A tryptophan sat within a largely helical patch on the target, a DUF3303 domain-containing protein from an unclassified Synechococcus. Nonpolar and charged side chains surrounded it, and a series of nanobody (VHH) variants was ranked against this site. All structures and outcomes were in silico predictions, based on a model's rating of the interface rather than on measurement.

Target sequence: MQLYNVTWQFPEIEGQKAAYAKLIEYMASGAEGDHIDGFELISRTHCPQTGSGVVICKAESSMVLFKHFAPWRAMFGVEFDMQPAFTDEEVCACHKDLFEMMSA

Starting nanobody: QLQLVESGGGLVQAGGSMRLSCAASGTNFIFAMGWHRQAPGKQRELVARILYALPTYDDSVKGRFTISRDNTKNTVYLQMNSLKVEDTAVYYCAANLLVDGNDDPDDFDYWGQGTQVTVSS

Structure prediction before any mutation:
Amino acid sequence: MQLYNVTWQFPEIEGQKAAYAKLIEYMASGAEGDHIDGFELISRTHCPQTGSGVVICKAESSMVLFKHFAPWRAMFGVEFDMQPAFTDEEVCACHKDLFEMMSA
Amino acid sequence: QLQLVESGGGLVQAGGSMRLSCAASGTNFIFAMGWHRQAPGKQRELVARILYALPTYDDSVKGRFTISRDNTKNTVYLQMNSLKVEDTAVYYCAANLLVDGNDDPDDFDYWGQGTQVTVSS
Repeated sequence: MQLYNVTWQFPEIEGQKAAYAKLIEYMASGAEGDHIDGFELISRTHCPQTGSGVVICKAESSMVLFKHFAPWRAMFGVEFDMQPAFTDEEVCACHKDLFEMMSA
Repeated sequence: QLQLVESGGGLVQAGGSMRLSCAASGTNFIFAMGWHRQAPGKQRELVARILYALPTYDDSVKGRFTISRDNTKNTVYLQMNSLKVEDTAVYYCAANLLVDGNDDPDDFDYWGQGTQVTVSS
């Protein structure tokens, strides 16, 4: 599965009250959206003082990312920025290959 | 064309349980699925909806009803526990589609024909 760095931002700090009320219910009910097929949650952290946060996750497709994140956008207006990411091992391997191709 | 077919209704005693199913056929881009009910002489009201795996319930059914969704089968379920006589109604499955530009979780464009649930005392 592909690794992602996902950051989110509430457009306005006041908007996070309803979202965190829903998150309390979601976590109490077993957080089913975290366990959908093709999605793996690695870490989720929250910065309420700035209305933002970070998720590190893996997903098999953009549709899987959409199924996990889009409900929160639709209900609460949360803005998500989702970026493909490399591990240390991957980024080193890719750059070794790149540098070999460049040294002609 | 999206088609919604409800099943699982019928007669049940108060305090009992029942599970409704709604199968969707035609398309794979279903954003929201949900259940509404209409009792005799009453307006149709939302019971529960689910955005993939994120549910929302009407206050009257919280703790008694559970909505769930099997996205691989495009099927939504409503598990109804601790049923009361006032839960007697026709239950309608409803959905909206992303391809219609509709990502409003409360605006349903597609409806099933309904299934009767009768709770006897």

Residues are numbered sequentially along each chain, not by an antibody convention. In the starting model, the binder's CDR2 lay against target W72 and its neighbours, while CDR1 and CDR3 both reached target F66. Each design was built on the best so far, the incumbent, and compared with it.

The first design was T56D+D103L. In CDR2, T56 had hydrogen-bonded to target K22, and in CDR3, D103 had formed a salt bridge with target R73. The pair was predicted to boost binding and was carried forward. D56 made a salt bridge with K22 and packed against target M75, whereas L103 only grazed the surface. A carboxylate plausibly suited the lysine better than a hydroxyl had, although neither mutation was tested alone.

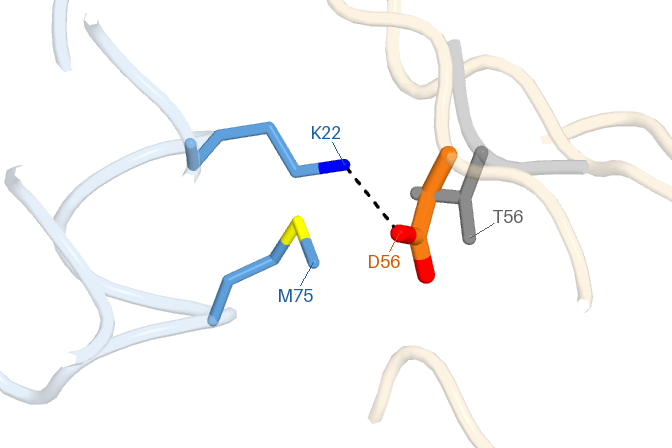
T56D beside target K22 and M75, with the old side chain gray, the new one orange and target residues blue. Only one of the repeated predictions is pictured each time, with dashes for its possible hydrogen bonds; only those that persist from model to model count as bonds in the text.

L51S+Y52R changed two CDR2 residues: L51 had rested on target P71 and M75, and Y52 on target F66, K67 and P71. This design badly underperformed the incumbent in silico, and no reliable binding pose emerged. Serine probably covered too little of the nonpolar surface, and arginine may have been repelled by K67.

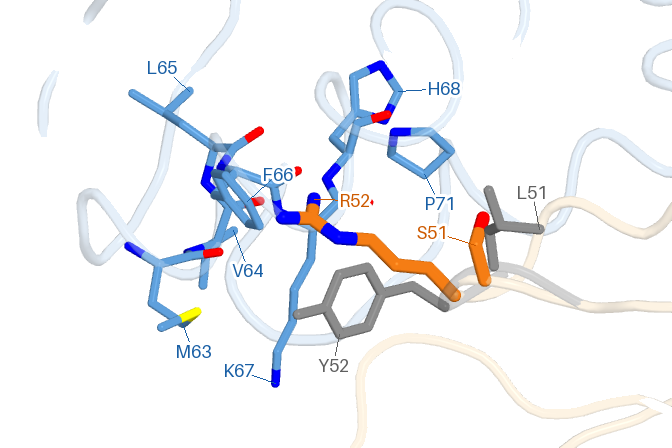
L51S+Y52R overlaid on the incumbent's pose, near target F66, K67 and P71.

In L54D+D56W, the CDR2 leucine nestled among target K22, Y26, P71, W72 and M75 became an aspartate, and the aspartate paired with K22 became a tryptophan. Predicted binding diminished sharply. The nanobody could not be placed with confidence, perhaps because a charge had entered a mostly hydrophobic hollow just as a salt bridge was removed.

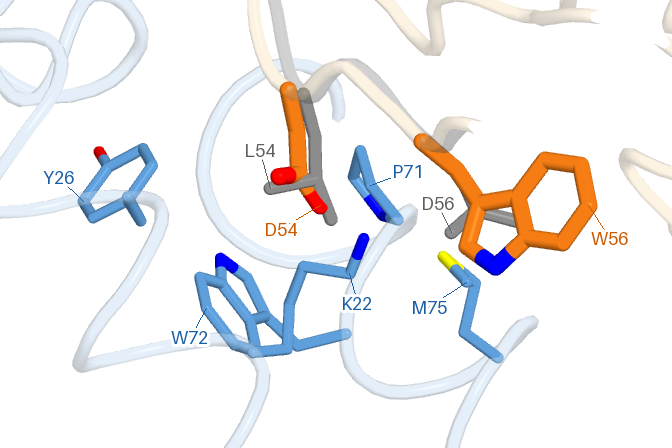
L54D+D56W overlaid on the incumbent's pose, with target K22, Y26, P71, W72 and M75.

A32D+P105G combined a CDR1 position that had no persistent target contact with a CDR3 proline that lay on target A74 and M75. The result was a poorer predicted binder. Neither new residue held a contact; binder F31 gained target A70 and P71, while binder Y52 lost target F66. Glycine may have cost both packing and loop rigidity, though an indirect effect of D32 was also possible.

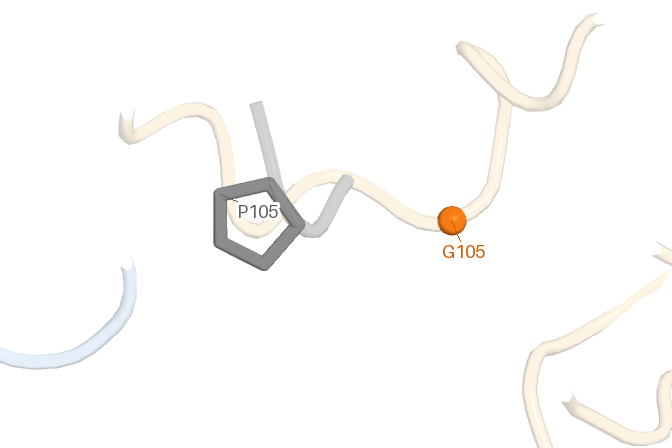
P105G, with the earlier binder overlaid on the new pose.

L51D+Y52I returned to the binder's leucine on target P71 and M75 and its tyrosine on target F66, K67 and P71. These mutations were predicted to diminish binding greatly, and the model settled on no dependable pose. Burying a carboxylate against nonpolar groups is costly, and a branched isoleucine probably could not reproduce the broad face of a ring.

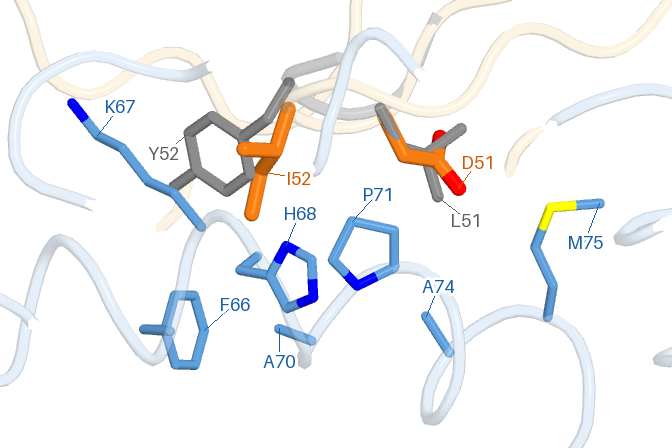
L51D+Y52I overlaid on the incumbent's pose, near target F66, K67, P71 and M75.

D56W+L98F replaced the aspartate that engaged target K22 and M75, along with a CDR3 leucine touching target F66. It was a far poorer predicted binder, with no trustworthy pose to inspect. Loss of the salt bridge was a likely contributor, but either larger side chain might also have crowded the interface.

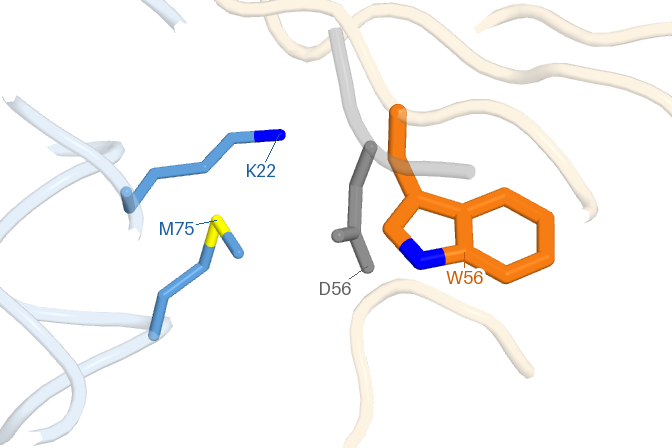
D56W with target K22 and M75.

Next came A53Y+P105H. In CDR2, A53 had touched only target E32, while binder P105 had lain on target A74 and M75. The design outperformed the incumbent in silico and took its place. Y53 packed against target Y26, E32, G33, H68 and P71, and hydrogen-bonded to target W72 and the backbone of H68. H105 had no lasting contact.

The pose also shifted. In CDR1, F29 gained target F66 and F31 gained target A70 and P71, while binder Y52 and L98 left F66 and binder L54 left target Y26. The tyrosine seemed the likelier source of the gain, since its ring could fill space that alanine left empty while its hydroxyl satisfied polar groups.

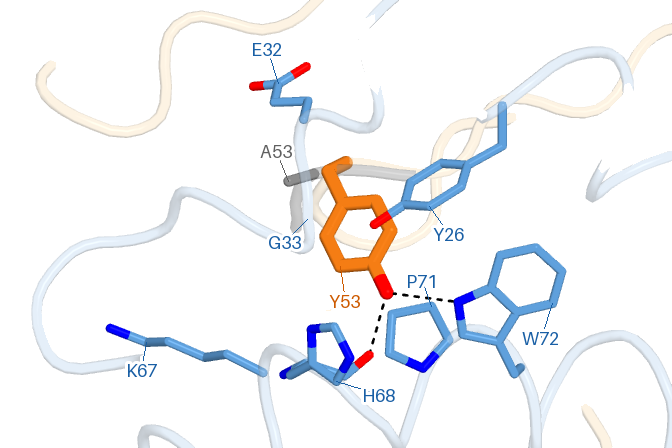
A53Y among target Y26, E32, G33, H68, P71 and W72.

Y53A+L103D restored two starting residues, replacing that tyrosine and a leucine whose backbone now hydrogen-bonded to the backbone of target A74. Binding was predicted to diminish. A53 reached only target E32, and D103 did not recover its salt bridge with target R73. This fitted a useful role for the tyrosine, without separating it from the change at 103.

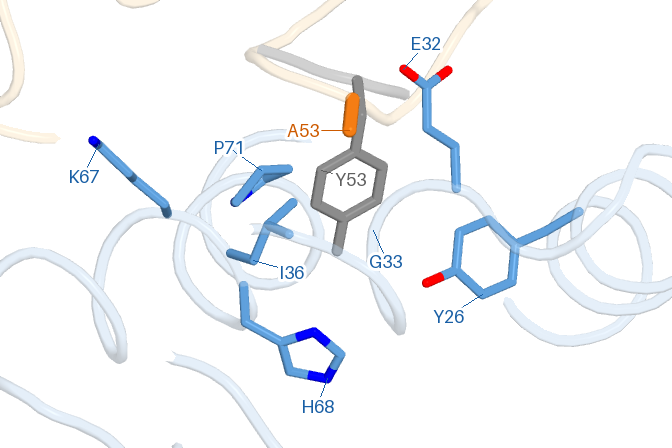
Y53A with target Y26, E32, G33, H68 and P71.

In R49W+V99Y, the CDR2 arginine had only brushed target M75, while the CDR3 valine had packed on target A74 and made a backbone hydrogen bond to target R73. Predicted binding was essentially unchanged, and the incumbent stayed. W49 remained peripheral, Y99 lay against target F66, and binder L103 lost its backbone bond. The new packing may have roughly offset the lost contacts.

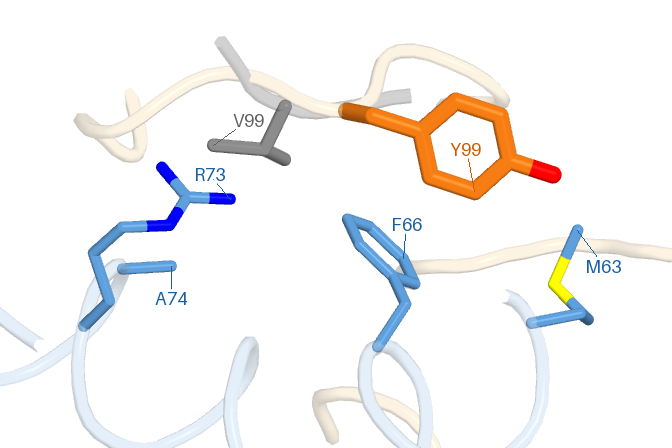
V99Y near target M63, F66, R73 and A74.

F29I+Y53T exchanged two binder rings, F29 on target F66 and K67, and Y53 in its pocket beside target H68 and W72. The variant underperformed by a wide margin in silico. I29 touched target M63, and T53 packed on target E32 and hydrogen-bonded to the backbone of target G33. Threonine appeared too short to reach the tyrosine's other partners, and reduced packing by binder F31 and L51 may have added to the cost.

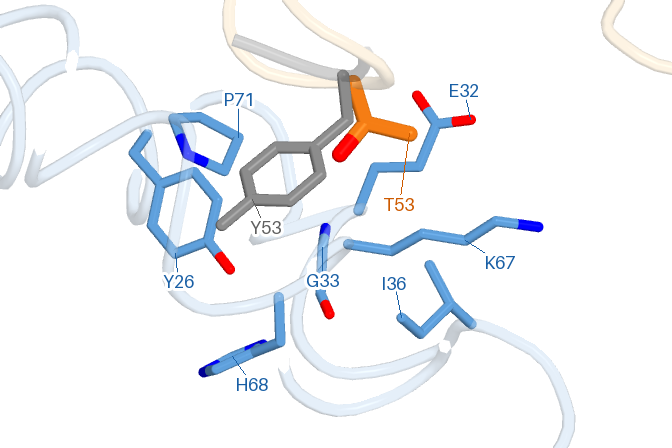
Y53T with target Y26, E32, G33, H68 and P71.

Before L51F+Y52D, binder L51 had covered target P71, A74 and M75, and binder Y52 had leaned on target K67. The mutations gave a poorer predicted binder. F51 kept the leucine's partners, but D52 scarcely reached K67, and binder V99 and L103 lost their backbone hydrogen bonds. An acid near a lysine thus did not guarantee a salt bridge, and the missing ring may have mattered more.

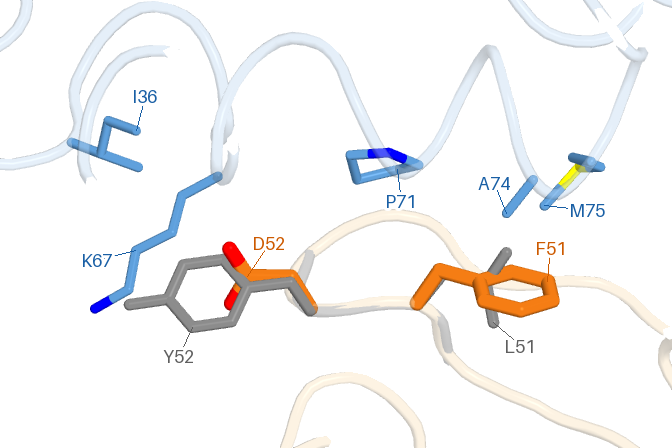
L51F+Y52D near target K67, P71, A74 and M75.

Y53E+L54I altered the tyrosine bonded to target H68 and W72 and the leucine packed on target K22, P71, W72 and M75. Predicted binding fell steeply, and the pose became uncertain. Glutamate may have been repelled by target E32, while isoleucine, which branches nearer the backbone, may have fitted the leucine's hollow poorly.

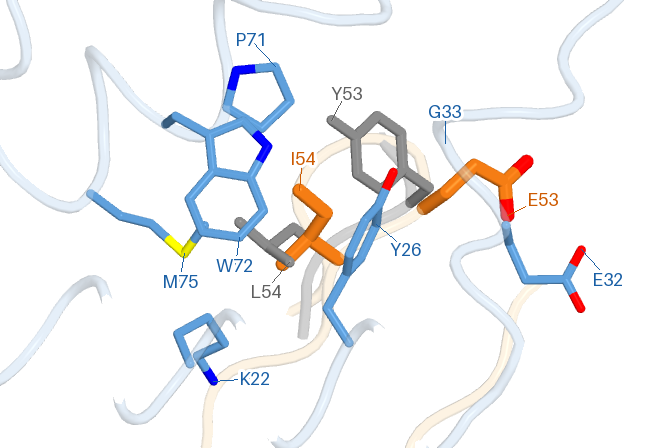
Y53E+L54I with target K22, Y26, E32, P71 and W72.

D56W+D100Y put aromatics in place of two binder aspartates, one paired with target K22 and the other, in CDR3, just skimming target R73. In silico, it greatly underperformed. W56 made only glancing contact with target K22 and M75, and Y100 stayed as marginal as its predecessor. Every design containing D56W had ranked far lower, whatever the second mutation, which suggested that a bulky ring could not stand in for the charge pair.

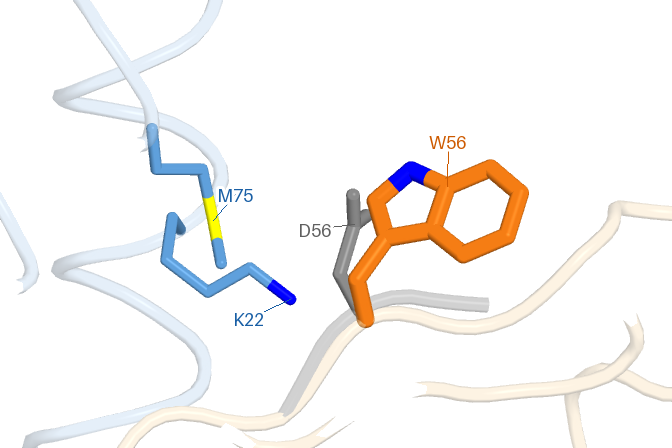
D56W beside target K22 and M75.

Y53I+L103F changed the pocket tyrosine and the leucine bonded through its backbone to target A74. This combination was predicted to diminish binding. F103 packed on A74, but I53 met only target E32 and G33 and made no hydrogen bonds. Hydrophobicity alone seemed insufficient at binder position 53.

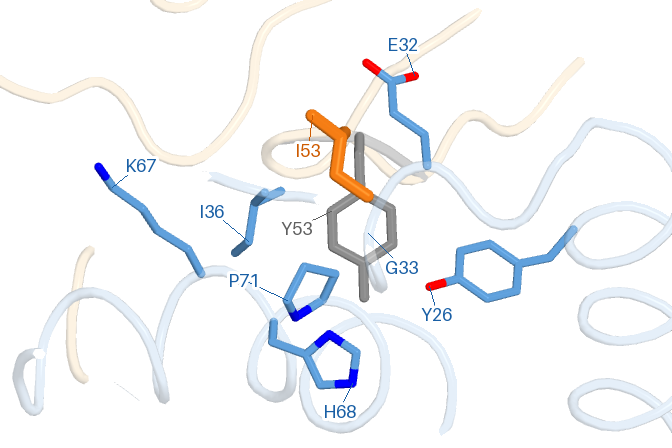
Y53I with target Y26, E32, G33, H68 and P71.

P55Q+L103I involved two binder residues that used their backbones, P55 in CDR2 bonding to target K22 and L103 to target A74. The design was a poorer predicted binder than the incumbent. Q55 preserved its hydrogen bond, whereas I103 had no stable contact. Either the lost bond to A74 or a CDR2 loosened by removing proline could have been responsible.

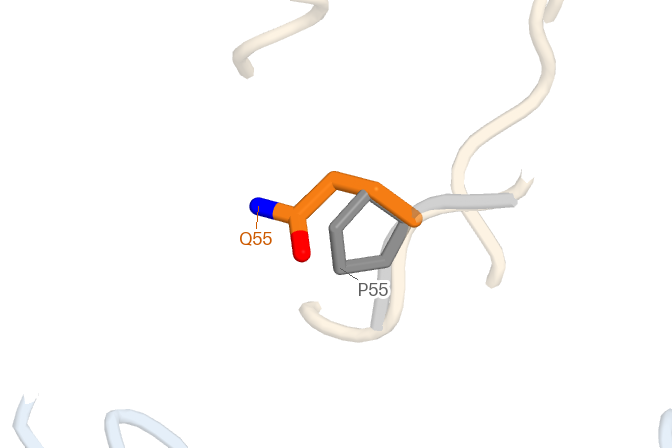
P55Q in the binder's CDR2.

Y52E+L54E placed glutamates where the binder's tyrosine had met target K67 and its leucine had met target K22, P71, W72 and M75. Binding was predicted to diminish severely, and no convincing pose was found. Although both positions lay near lysines, charge attraction probably could not repay the lost packing and the cost of stripping water from the carboxylates.

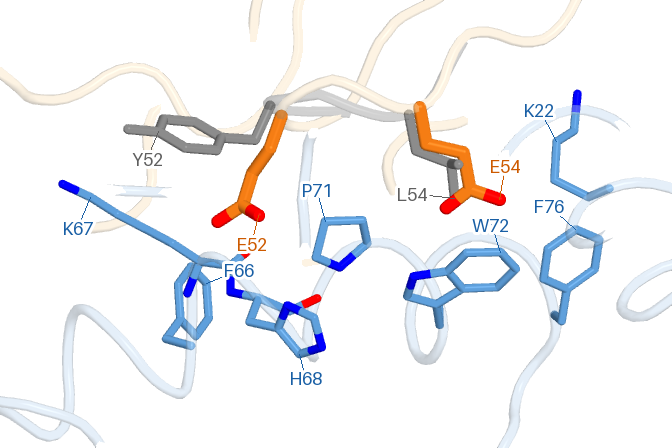
Y52E+L54E overlaid on the incumbent's pose, near target K22, K67, P71 and W72.

Y52F+Y53K changed the adjacent binder tyrosines, the first on target K67 and the second bonded to target H68 and W72. A much poorer predicted binder resulted. F52 packed against target F66, K67 and P71, but K53 touched only target E32 and G33, without forming a salt bridge. Because the phenylalanine remained well engaged, the lysine was the more probable cause.

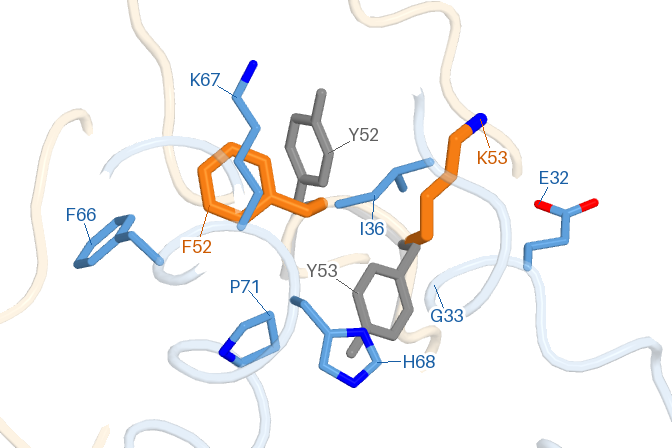
Y52F+Y53K with target E32, G33, F66, K67 and P71.

L51I+Y53L replaced the leucine over target P71, A74 and M75 together with the pocket tyrosine. It underperformed the incumbent in silico. I51 retained the same partners, whereas L53 reached only target E32. As with the other replacements of Y53, the likely deficit was the loss of a ring that both packed and hydrogen-bonded.

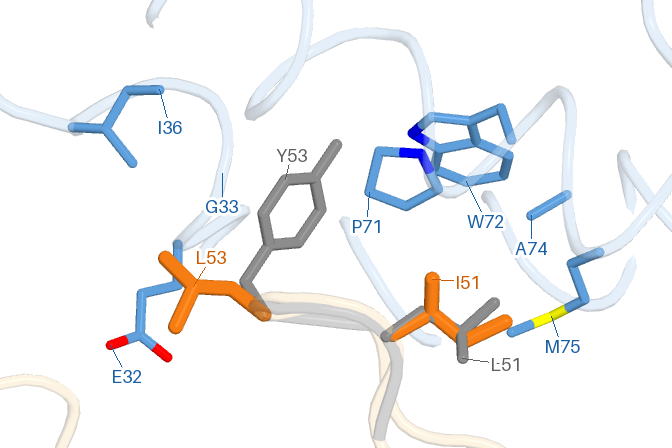
L51I+Y53L near target E32, P71, W72, A74 and M75.

In F29E+H105P, binder F29 had packed on target F66 and K67, and binder H105 had lacked a regular partner. This design was a better predicted binder and became the incumbent. E29 formed a salt bridge with K67, and the restored P105 rested on target A74. Binder Y52 regained target F66 and P71 and binder L98 gained target M63, although binder F31 and L51 gave up some packing. The charge pair and a stiffer CDR3 may both have helped, but their shares could not be separated.

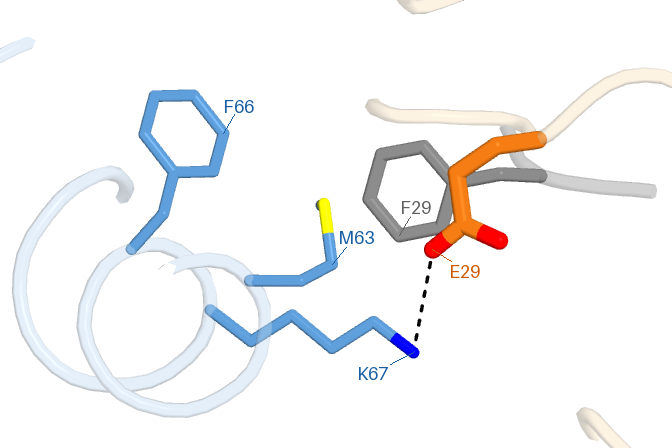
F29E with target M63, F66 and K67.

That design was the best overall and a far better predicted binder than the start, from which it differed by F29E+A53Y+T56D+D103L. Its interface was modelled with confidence.

Final nanobody: QLQLVESGGGLVQAGGSMRLSCAASGTNEIFAMGWHRQAPGKQRELVARILYYLPDYDDSVKGRFTISRDNTKNTVYLQMNSLKVEDTAVYYCAANLLVDGNLDPDDFDYWGQGTQVTVSS

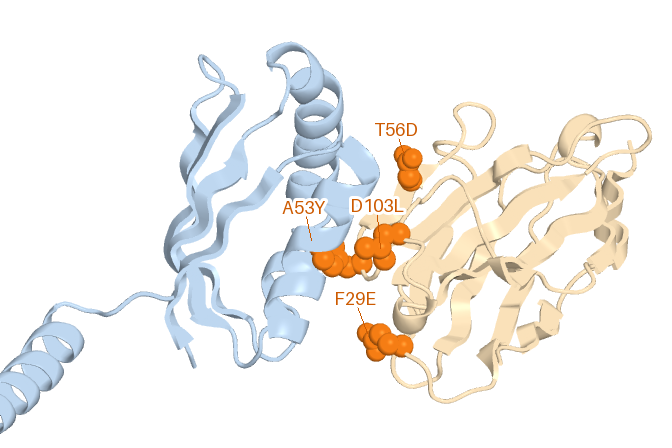
The final complex, with the target pale blue, the binder pale orange and side chains that differ from the start as orange spheres.

Against this target, the predictions favored a binder with a hydrophobic and aromatic core in CDR2. Position 53 was best served by tyrosine, packing among target Y26, E32, G33, H68 and P71 and hydrogen-bonding to W72 and the H68 backbone. Around it, the preferred residues were leucines at 51 and 54, covering target P71 and M75, and an aromatic ring at 52, against target F66 and K67. Binder F31, L98, L103 and P105 extended the nonpolar contact across target M63, F66 and A74.

Charges were favored where they formed pairs around that core: binder D56 with target K22, which also bonded to the backbone of binder P55, and binder E29 with target K67. The final model also paired framework K62 with target E25, though no mutation tested this. The predictions disfavored designs with charged residues at binder positions 51 to 54, serine at 51, tryptophan at 56, or any of the tested replacements for Y53. Since mutations always came in pairs, the best-supported preferences were those that recurred with different partners: keeping Y53 and D56, and leaving the CDR2 core uncharged.